Improving a minibinder against an AhpC/TSA family protein, trial by trial

The target is an AhpC/TSA family protein from the bacterium Ohtaekwangia, possibly shown here as a single domain. Its family is best known for enzymes that use reactive cysteines to break down peroxides.

Target sequence: MKNRSILLWVCVFAVTACNKPQETKTNEQPSTTIAANDLPAMTITSLDGNQFSAKNLTGKNIIIMFQPDCDHCQREAKQIGENIKAFKDYQLYFVSSATREELQKFASEYTLDKFSNVHFGSTSVNDVINTYGQIETPSIYIYDDRKLIQKFNGEVEISEVVKHL

The binding site mixes three kinds of surface. Asp69, Asp71 and Glu102 make one part acidic. Val125, Val128 and Ile129 form a greasy patch on a helix. Around these lie polar residues, among them Gln67, Ser97, Asn126, Gln134 and Thr137, together with Cys70 and His72.

The binder is an 80-residue, mostly helical minibinder. Its second helix faces the acidic part, its third helix faces the greasy patch, and short loops touch the rest.

Starting binder sequence: QEEKEEEELARRVKKEAGGFSYRFVKKLVKAYMKLQALKANQDQSQQSQQEEEQTEREYLFYLYSMPEEERERILRVLNQ

Computed backbone of the complex, before any changes:
């Protein structure tokens, strides 16, 4: 009974079999491409009070949306610290709607304030919602040259994150 | 008093929100109770509507920060 509908799908899939070598399409990138910027238009206030837009970040960046009062976030942060060498090419931004004082306390407690590539900052609830929508915490967003490479919504095994680094 | 009601509701919610601290649960409950009070108060002004909308955004932000299973249990408590 269902094979009639599947036959219509099969015709589409047959075309894809010939086109699977699209990973060999190295000419898809003329030098005239306009650089997309997937970074969030989110204002981050660092622990020293300096403000910047995440949109202006360059290079390899990871934004970790978190709450200091969240056990899932605490476990994820601990795993990141224990695996910090895997992140050596990335700047990590731990971002929260919590107060800067709460963020300082968390950074110290989890010994994340000793790494030069780890940064903490606050943002508003509205900026999070307007950029990332409603999210579980922690959420991890991996960027390479302003392109979103991978996103994780909710606590994830650190090995899964490292696969994309 | 309102603070006492807030504290009691927070204790009930905390039992279902094992992955979040009592301080976080209090933020969620405070937003929830404020939202209920704003809805009960009948708004006509733009200021009141904006406050209700902002309070709802905060409530949903805290609620959806939680995994679905915790969220479902918490909603069962809040809707009693």
């Amino acid at each position: 009974m269902k094979n009639r509908s599947i036959l219509l799908w099969v015709c589409v899939f047959a075309v894809t079999a010939c086109n699977k070598p699209q990973e060999t399409k190295t000419n898809e990138q003329p030098s005239t491409t306009i650089a997309a910027n997937d970074l969030p238009a989110m204002t981050i206030t660092s622990l020293d009070g300096n403000q910047f837009s995440a949109k202006n970040l360059t290079g390899k960046n990871i934004i970790i949306m978190f709450q200091p009062d969240c056990d899932h976030c605490q476990r994820e942060a601990k795993q990141i610290g224990e695996n910090i060498k895997a992140f050596k090419d990335y700047q990590l931004y731990f971002v929260s709607s919590a107060t800067r004082e709460e963020l300082q306390k968390f950074a110290s407690e989890y010994t994340l304030d000793k790494f030069s590539n780890v940064h903490f900052g606050s943002t508003s609830v509205n900026d999070v919602i307007n950029t990332y929508g409603q999210i579980e915490t922690p959420s991890i967003y991996i960027y390479d040259d302003r392109k979103l490479i991978q996103k994780f919504n909710g606590e994830v095994e650190i090995s899964e994150v490292v696969k994309h680094l | 008093q309102e603070e006492k009601e807030e504290e009691e509701l927070a204790r009930r919610v905390k039992k279902e929100a094992g992955g979040f601290s009592y301080r976080f649960v209090k933020k969620l409950v405070k937003a929830y109770m404020k939202l209920q009070a704003l809805k009960a108060n009948q708004d006509q002004s733009q200021q009141s509507q904006q406050e209700e909308e902002q309070t709802e955004r905060e409530y949903l932000f805290y609620l959806y920060s939680m995994p679905e299973e915790e969220r479902e249990r918490i909603l069962r408590v809040l809707n009693q």

Every structure and every verdict below is computed, a forecast of interface quality that no experiment has tested. Each trial applies its edits to the best design so far, called the baseline.

The first trial combines R57L, F61L and E70N. On the binder's third helix, Arg57 hydrogen-bonds to the target's Asn126 and Asn130 and rests on Ile129, while Phe61 covers Ser97, Val125, Val128 and Ile129. On the fourth helix, Glu70 hydrogen-bonds to His72. As for this trio, the binder is predicted to end up binding worse, so the baseline stays. Leu57 keeps only Asn126 and Ile129, Leu61 keeps only the two valines, and Asn70 has no steady contact. The likely reason is lost polar and greasy contact together, though the trial can't divide the blame.

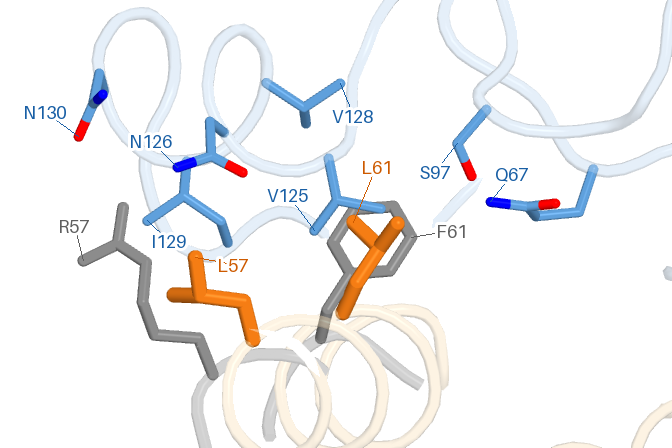
Edits R57L and F61L near the target's Ser97, Val125, Asn126, Val128 and Ile129, with the old side chains gray, the new ones orange and the target's residues blue. Dashes in these pictures mark polar contacts in a single prediction; the text follows the consensus of the predictions, so the two can differ.

The second trial pairs V13A with S21T. Val13, on the first helix, has no steady target contact. Ser21, in the loop before the second helix, pairs backbone to backbone with the target's Asp69 and rests against it. Were the binder to take on both edits, the predicted result would be no real change in binding, and the baseline stays. Thr21 keeps the backbone pairing and adds a side-chain hydrogen bond to Asp69's backbone, while Phe24 loses its contact with Gln67. Threonine is still small and still carries a hydroxyl, which probably explains why it fits.

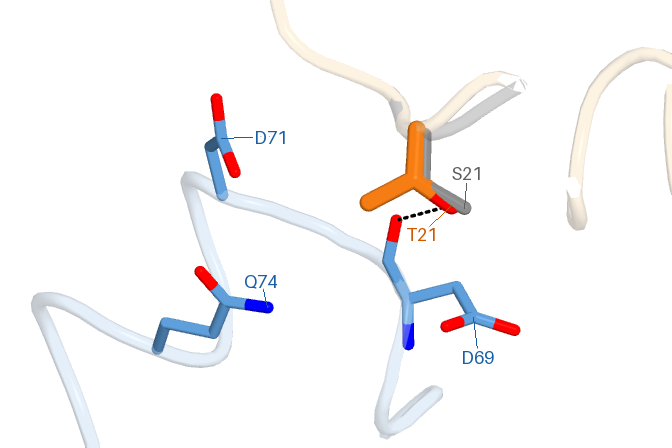
Edit S21T beside the target's Asp69, Asp71 and Gln74.

The third trial joins S21D, at that same loop position, to R57I, which again removes the arginine that bonds to Asn126 and Asn130. Per the model, the pair probably lowers affinity for the target, and the baseline stays. Asp21 keeps its backbone pairing but places a negative charge close to the target's Asp69 and Asp71. Ile57 makes only slight contact with Val125, Asn126 and Ile129, and Phe61 loses Ile129. Repulsion between like charges is a plausible cause, but the change at 57 may contribute as much.

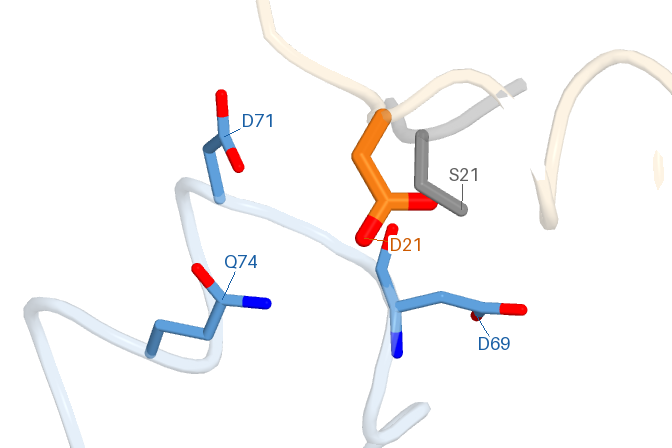
Edit S21D beside the target's Asp69, Asp71 and Gln74.

The fourth trial makes F20H, R23L and R57Y together. Phe20, in the loop, sits against the target's Cys70. Arg23, at the start of the second helix, forms a salt bridge with Glu102, and Arg57 makes the bonds already described. As for these three, the binder is expected to end up binding worse, and the baseline stays. His20 shifts to His72, Leu23 only grazes Asp69 and Glu102, and Tyr57 makes slight contact on the greasy helix. Gly19 also loses its backbone bond to Asp71. Leucine can't replace arginine's charge beside an acid, which probably accounts for part of the loss.

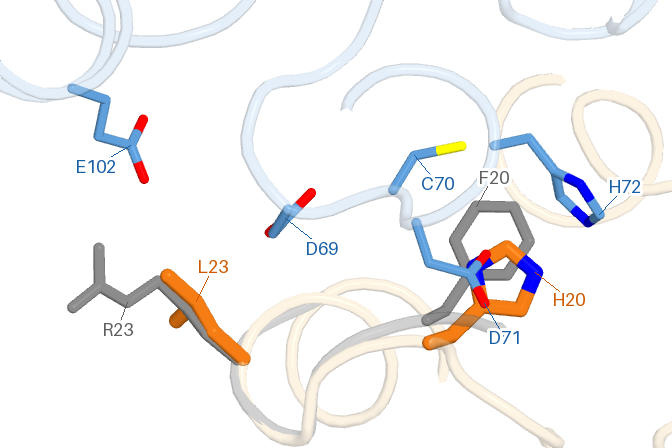
Edits F20H and R23L near the target's Asp69, Cys70, His72 and Glu102, with the old binder laid onto the new pose.

The fifth trial tests K27R with F61L. Lys27, one turn along from Arg23, forms a salt bridge with the target's Glu102; Phe61 covers the greasy patch and Ser97. Were the binder to take on this pair, the modelled result would be a loss of binding, so the baseline stays. Arg27 actually reaches both Asp69 and Glu102, whereas Leu61 gives up Ser97 and Ile129, and Pro67 leaves His72. Leucine's smaller size is the likelier culprit, though the two edits were not tried apart.

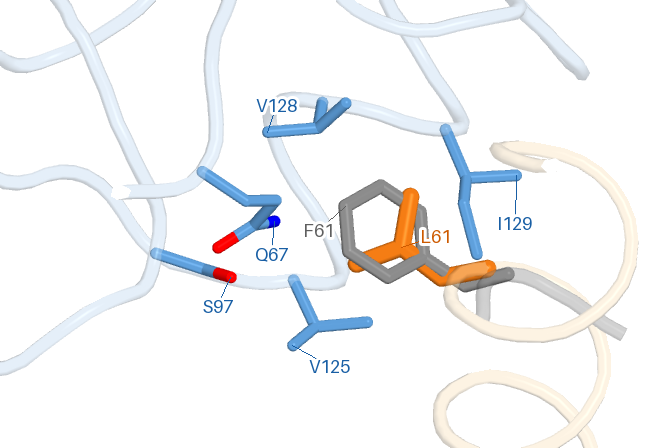
Edit F61L near the target's Ser97, Val125, Val128 and Ile129.

The sixth trial returns to the same two neighbors on the third helix, with R57L and F61H. The old Arg57 bonds to Asn126 and Asn130, and the old Phe61 makes purely packing contacts with Ser97, Val125, Val128 and Ile129. Per the model, the pair probably boosts affinity for the target, and it becomes the new baseline. His61 hydrogen-bonds to both Gln67 and Ser97 while still packing on Ser97 and the two valines. Leu57 touches Val125 and Asn126 only lightly. A side chain both polar and aromatic plausibly suits this border between polar and greasy surface, though Leu57 came along with it.

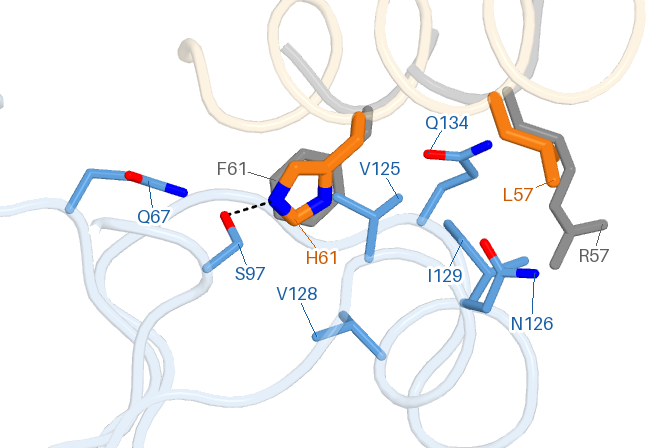
Edits F61H and R57L near the target's Gln67, Ser97, Val125, Asn126 and Val128.

The seventh trial sets S21T alongside K26R and E52A. In the new baseline, Ser21 also hydrogen-bonds to Asp69 through its side chain. Lys26 and Glu52 have no steady target contact. As for this set, the binder is predicted to end up binding about as well as before, and the baseline stays. Thr21 repeats every contact of Ser21, and positions 26 and 52 remain clear of the target. Keeping the hydroxyl probably preserves the loop's role.

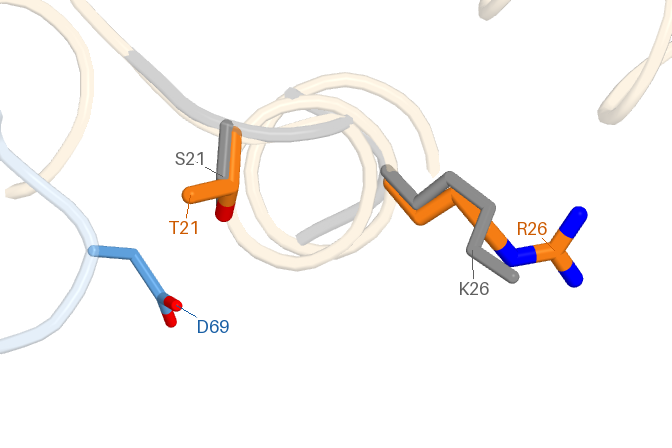
Edits S21T and K26R, with the target's Asp69.

The eighth trial brings S21Y and F24K. Ser21 holds Asp69, and Phe24, on the second helix, lies on the target's Gln67 and Asp69. Were the binder to take on both, the predicted result would be a far heavier loss of binding than in any trial so far, and the baseline stays. The model no longer settles on a reliable placement, so there are no new contacts to read. Tyrosine's bulk in place of a small serine may be part of the problem, but so may the loss of an aromatic ring at 24.

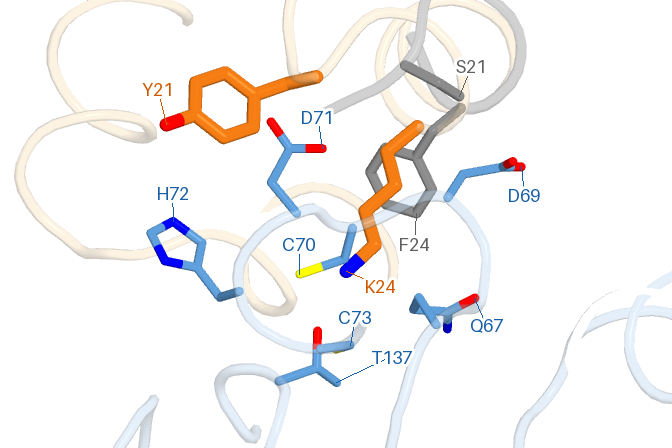
Edits S21Y and F24K near the target's Gln67, Asp69, Cys70 and His72, with the variant laid onto the earlier design's pose.

The ninth trial tries S21T with Q49R. Ser21 makes its usual bonds to Asp69, and Gln49, near the start of the third helix, has no steady target contact. Per the model, the pair probably does not alter affinity for the target, and the baseline stays. Thr21 reproduces the serine's contacts and Arg49 finds none, which fits the flat result.

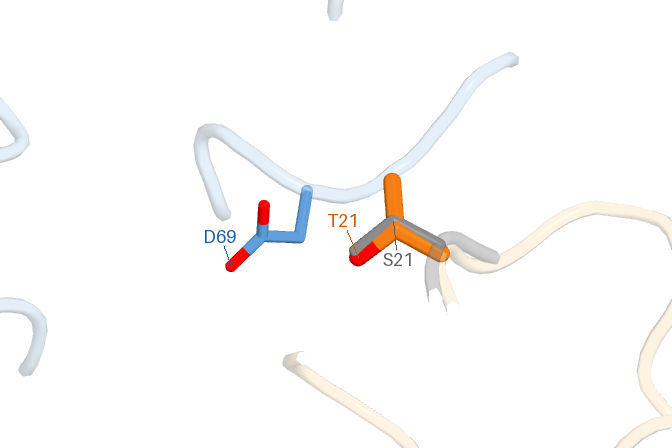
Edit S21T beside the target's Asp69.

The tenth trial changes two neighbors on the second helix, F24V and K27I. Phe24 covers Gln67 and Asp69, and Lys27 holds Glu102 by a salt bridge. As for this pair, the binder is modelled to end up binding far worse, and the baseline stays. Val24 keeps Asp69 but not Gln67, and Ile27 touches nothing steadily. Arg23 loses its packing on Asp69, and His61 loses its bond to Gln67 and its packing on Ser97. A smaller side chain and a missing positive charge both plausibly hurt.

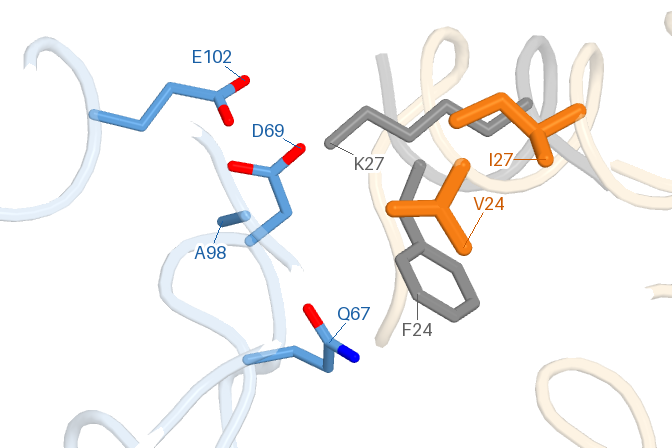
Edits F24V and K27I near the target's Gln67, Asp69, Ala98 and Glu102.

The eleventh trial combines E7K, G18E and S21T. Glu7, on the first helix, has no steady contact; Gly18, in the loop, comes only marginally near Asp71; Ser21 bonds to Asp69. Were the binder to take on all three, the computed result would be a very large loss of binding, and the baseline stays. No trustworthy placement emerges. S21T has already appeared in sets that change little, so it is a less likely cause, but the contacts don't explain the collapse.

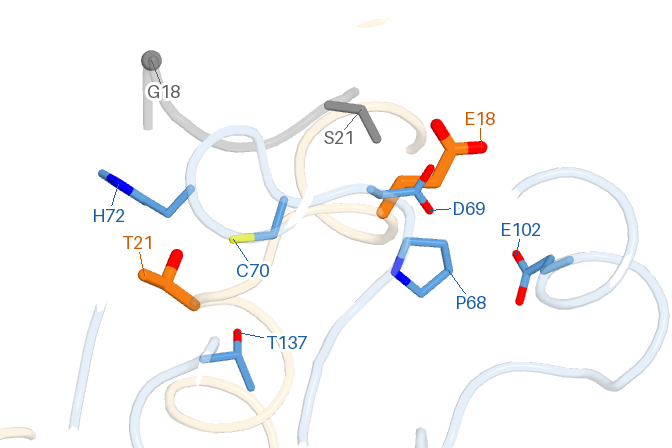
Edits G18E and S21T near the target's Asp69, Cys70, His72 and Glu102, with the variant laid onto the earlier design's pose.

The twelfth trial makes Q54E, M66R and P67W. Gln54, on the third helix, hydrogen-bonds to Asn126. In the loop after that helix, Met66 lightly touches Glu136, and Pro67 sits on His72 and Glu136. Per the model, the set probably lowers affinity for the target by a wide margin, and the baseline stays. Again the placement is unreliable. Tryptophan is far larger than proline and may not fit, though no single edit can be blamed.

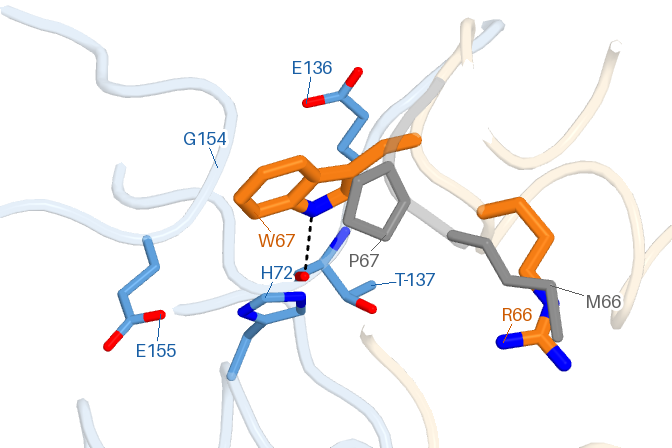
Edits P67W and M66R near the target's His72, Glu136 and Thr137.

The thirteenth trial applies G18P, K30R and Q42G. Gly18 is only marginally near Asp71, while Lys30, on the second helix, and Gln42, in the loop after it, have no steady contact. As for these edits, the binder is expected to end up binding about as well as before, and the baseline stays. Pro18 remains at the margin and the other two stay clear, so the interface has little reason to change.

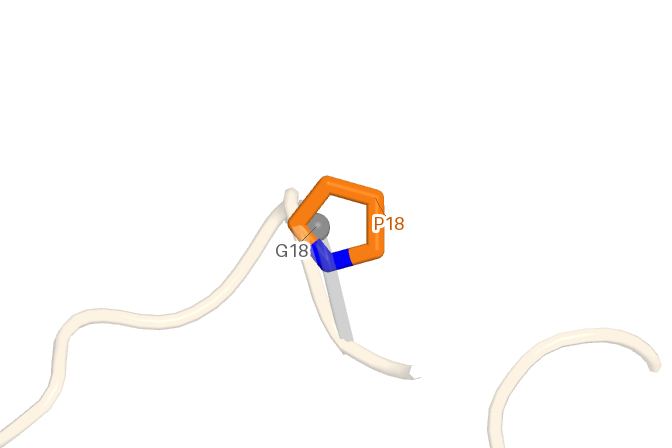
Edit G18P, with no target residue close enough to be drawn.

The fourteenth trial combines E2N, S21T and I74V. Glu2, near the binder's start, and Ile74, on the fourth helix, have no steady contact; Ser21 bonds to Asp69. Were the binder to take on this set, the predicted result would be an improvement in binding, and it becomes the new baseline. Yet Thr21 matches the old contacts, Asn2 and Val74 make none, and small contacts by Ser65 and Pro67 drop out. The contacts don't explain the gain, and the credit can't be assigned.

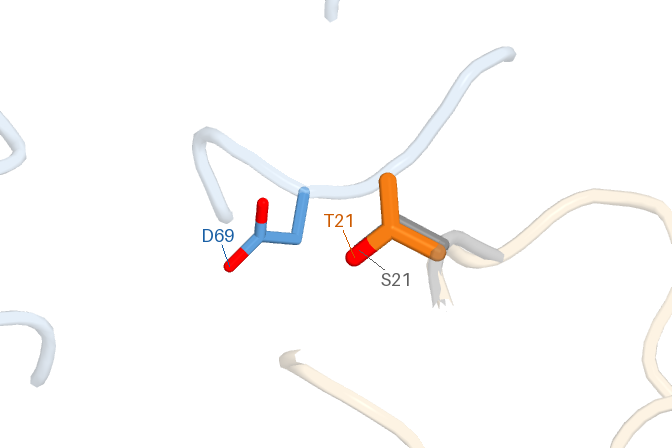
Edit S21T beside the target's Asp69, with the old binder laid onto the new pose.

The fifteenth trial makes L57R and H61Y. Leu57 lightly touches Val125, Asn126 and Ile129. His61 bonds to Gln67 and Ser97 and packs on Ser97 and the two valines. Per the model, the pair probably lowers affinity for the target, and the baseline stays. Arg57 regains its bonds to Asn126 and Asn130, and Tyr61 keeps Ser97 and the valines but loses Gln67. That lost bond may matter, though the other contacts gained leave the result only partly explained.

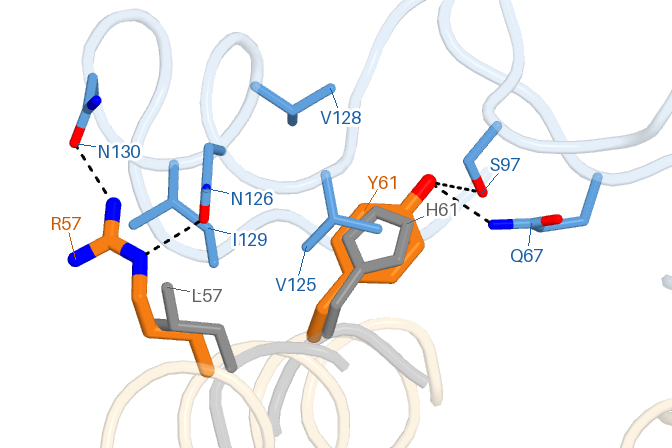
Edits H61Y and L57R near the target's Gln67, Ser97, Val125, Asn126 and Ile129.

The sixteenth trial sets G18E beside K30R and K39R. Gly18 is marginally near Asp71, and both lysines, on the second helix, are free of steady contact. As for this set, the binder is predicted to end up binding about as well as before, and the baseline stays. Glu18 stays at the margin, the arginines touch nothing, and Pro67 regains Glu136. Keeping the lysines' positive charge away from the interface changes little.

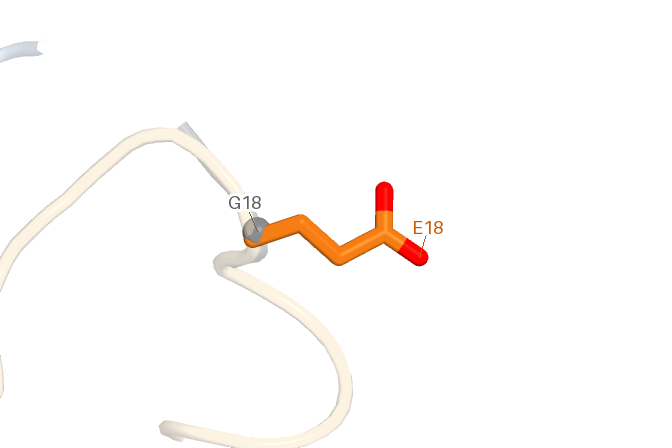
Edit G18E, with no target residue close enough to be drawn.

The seventeenth trial makes R23A, K27Q and E53D. Arg23 packs on and forms salt bridges with both Asp69 and Glu102, Lys27 has its own salt bridge to Glu102, and Glu53 lightly touches the target's Arg4. Were the binder to take on all three, the modelled result would be a severe loss of binding, and the baseline stays. No dependable placement remains. Removing two positive charges that face acids is the likely reason.

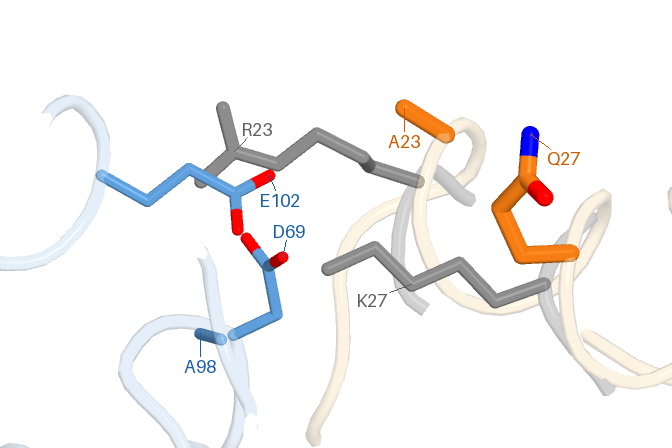
Edits R23A and K27Q near the target's Asp69, Ala98 and Glu102, with the variant laid onto the earlier design's pose.

The eighteenth trial pairs E7K with K34R. Glu7, on the first helix, and Lys34, on the second, both lack steady target contact. Per the model, the pair probably does not alter affinity for the target, and the baseline stays. Neither new side chain reaches the target, which fits the result.

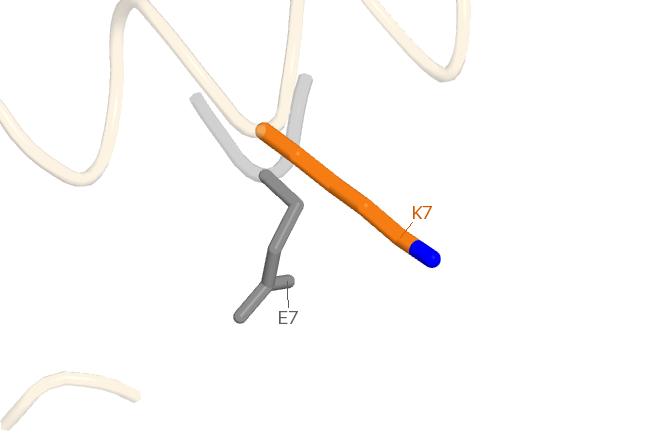
Edit E7K, with no target residue close enough to be drawn.

The best design overall is therefore the one from the fourteenth trial. It carries E2N, S21T, R57L, F61H and I74V, and is predicted to bind far better than the starting binder.

Final binder sequence: QNEKEEEELARRVKKEAGGFTYRFVKKLVKAYMKLQALKANQDQSQQSQQEEEQTELEYLHYLYSMPEEERERVLRVLNQ

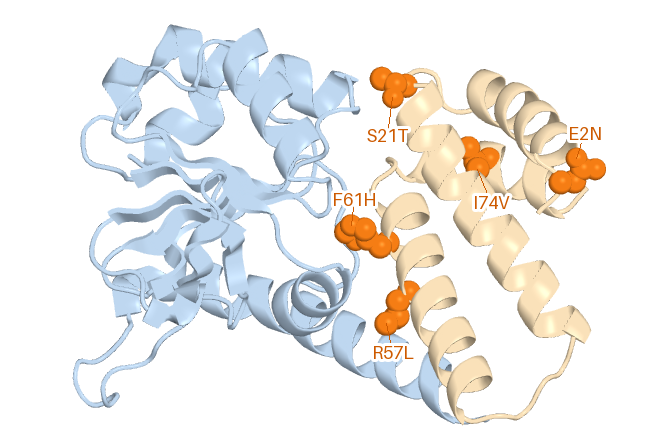
The whole final complex, target pale blue and binder pale orange, with the side chains that differ from the start as orange spheres.

What do the predictions favor against this target? Opposite Asp69 and Glu102, they favor positive charge at binder positions 23 and 27; sets that remove it fare worse, often far worse. Position 24 favors phenylalanine, since lysine and valine both appear in sets that fail badly. At 21, a small side chain with a hydroxyl, serine or threonine, keeps the hold on Asp69, while aspartate and tyrosine appear only in losing sets.

At 61, histidine looks best, joining polar Gln67 and Ser97 to the valines. Leucine loses in both its trials, and tyrosine loses alongside L57R. Position 57 is less settled: leucine is in the best design, but also in a losing set with Leu61. Phe20, Gln54, Met66, Pro67 and Glu70 are best left alone until tested singly, because every set that changes them loses.

Positions without steady contact, such as 26, 30, 34 and 39, tolerate swaps between lysine and arginine. Positions 7 and 18 accept change in some sets, yet E7K and G18E fail together with S21T, for reasons unknown. Above all, avoid adding negative charge at 21, stripping the positive charges from the second helix, or trading the aromatic ring at 24 for something smaller or charged.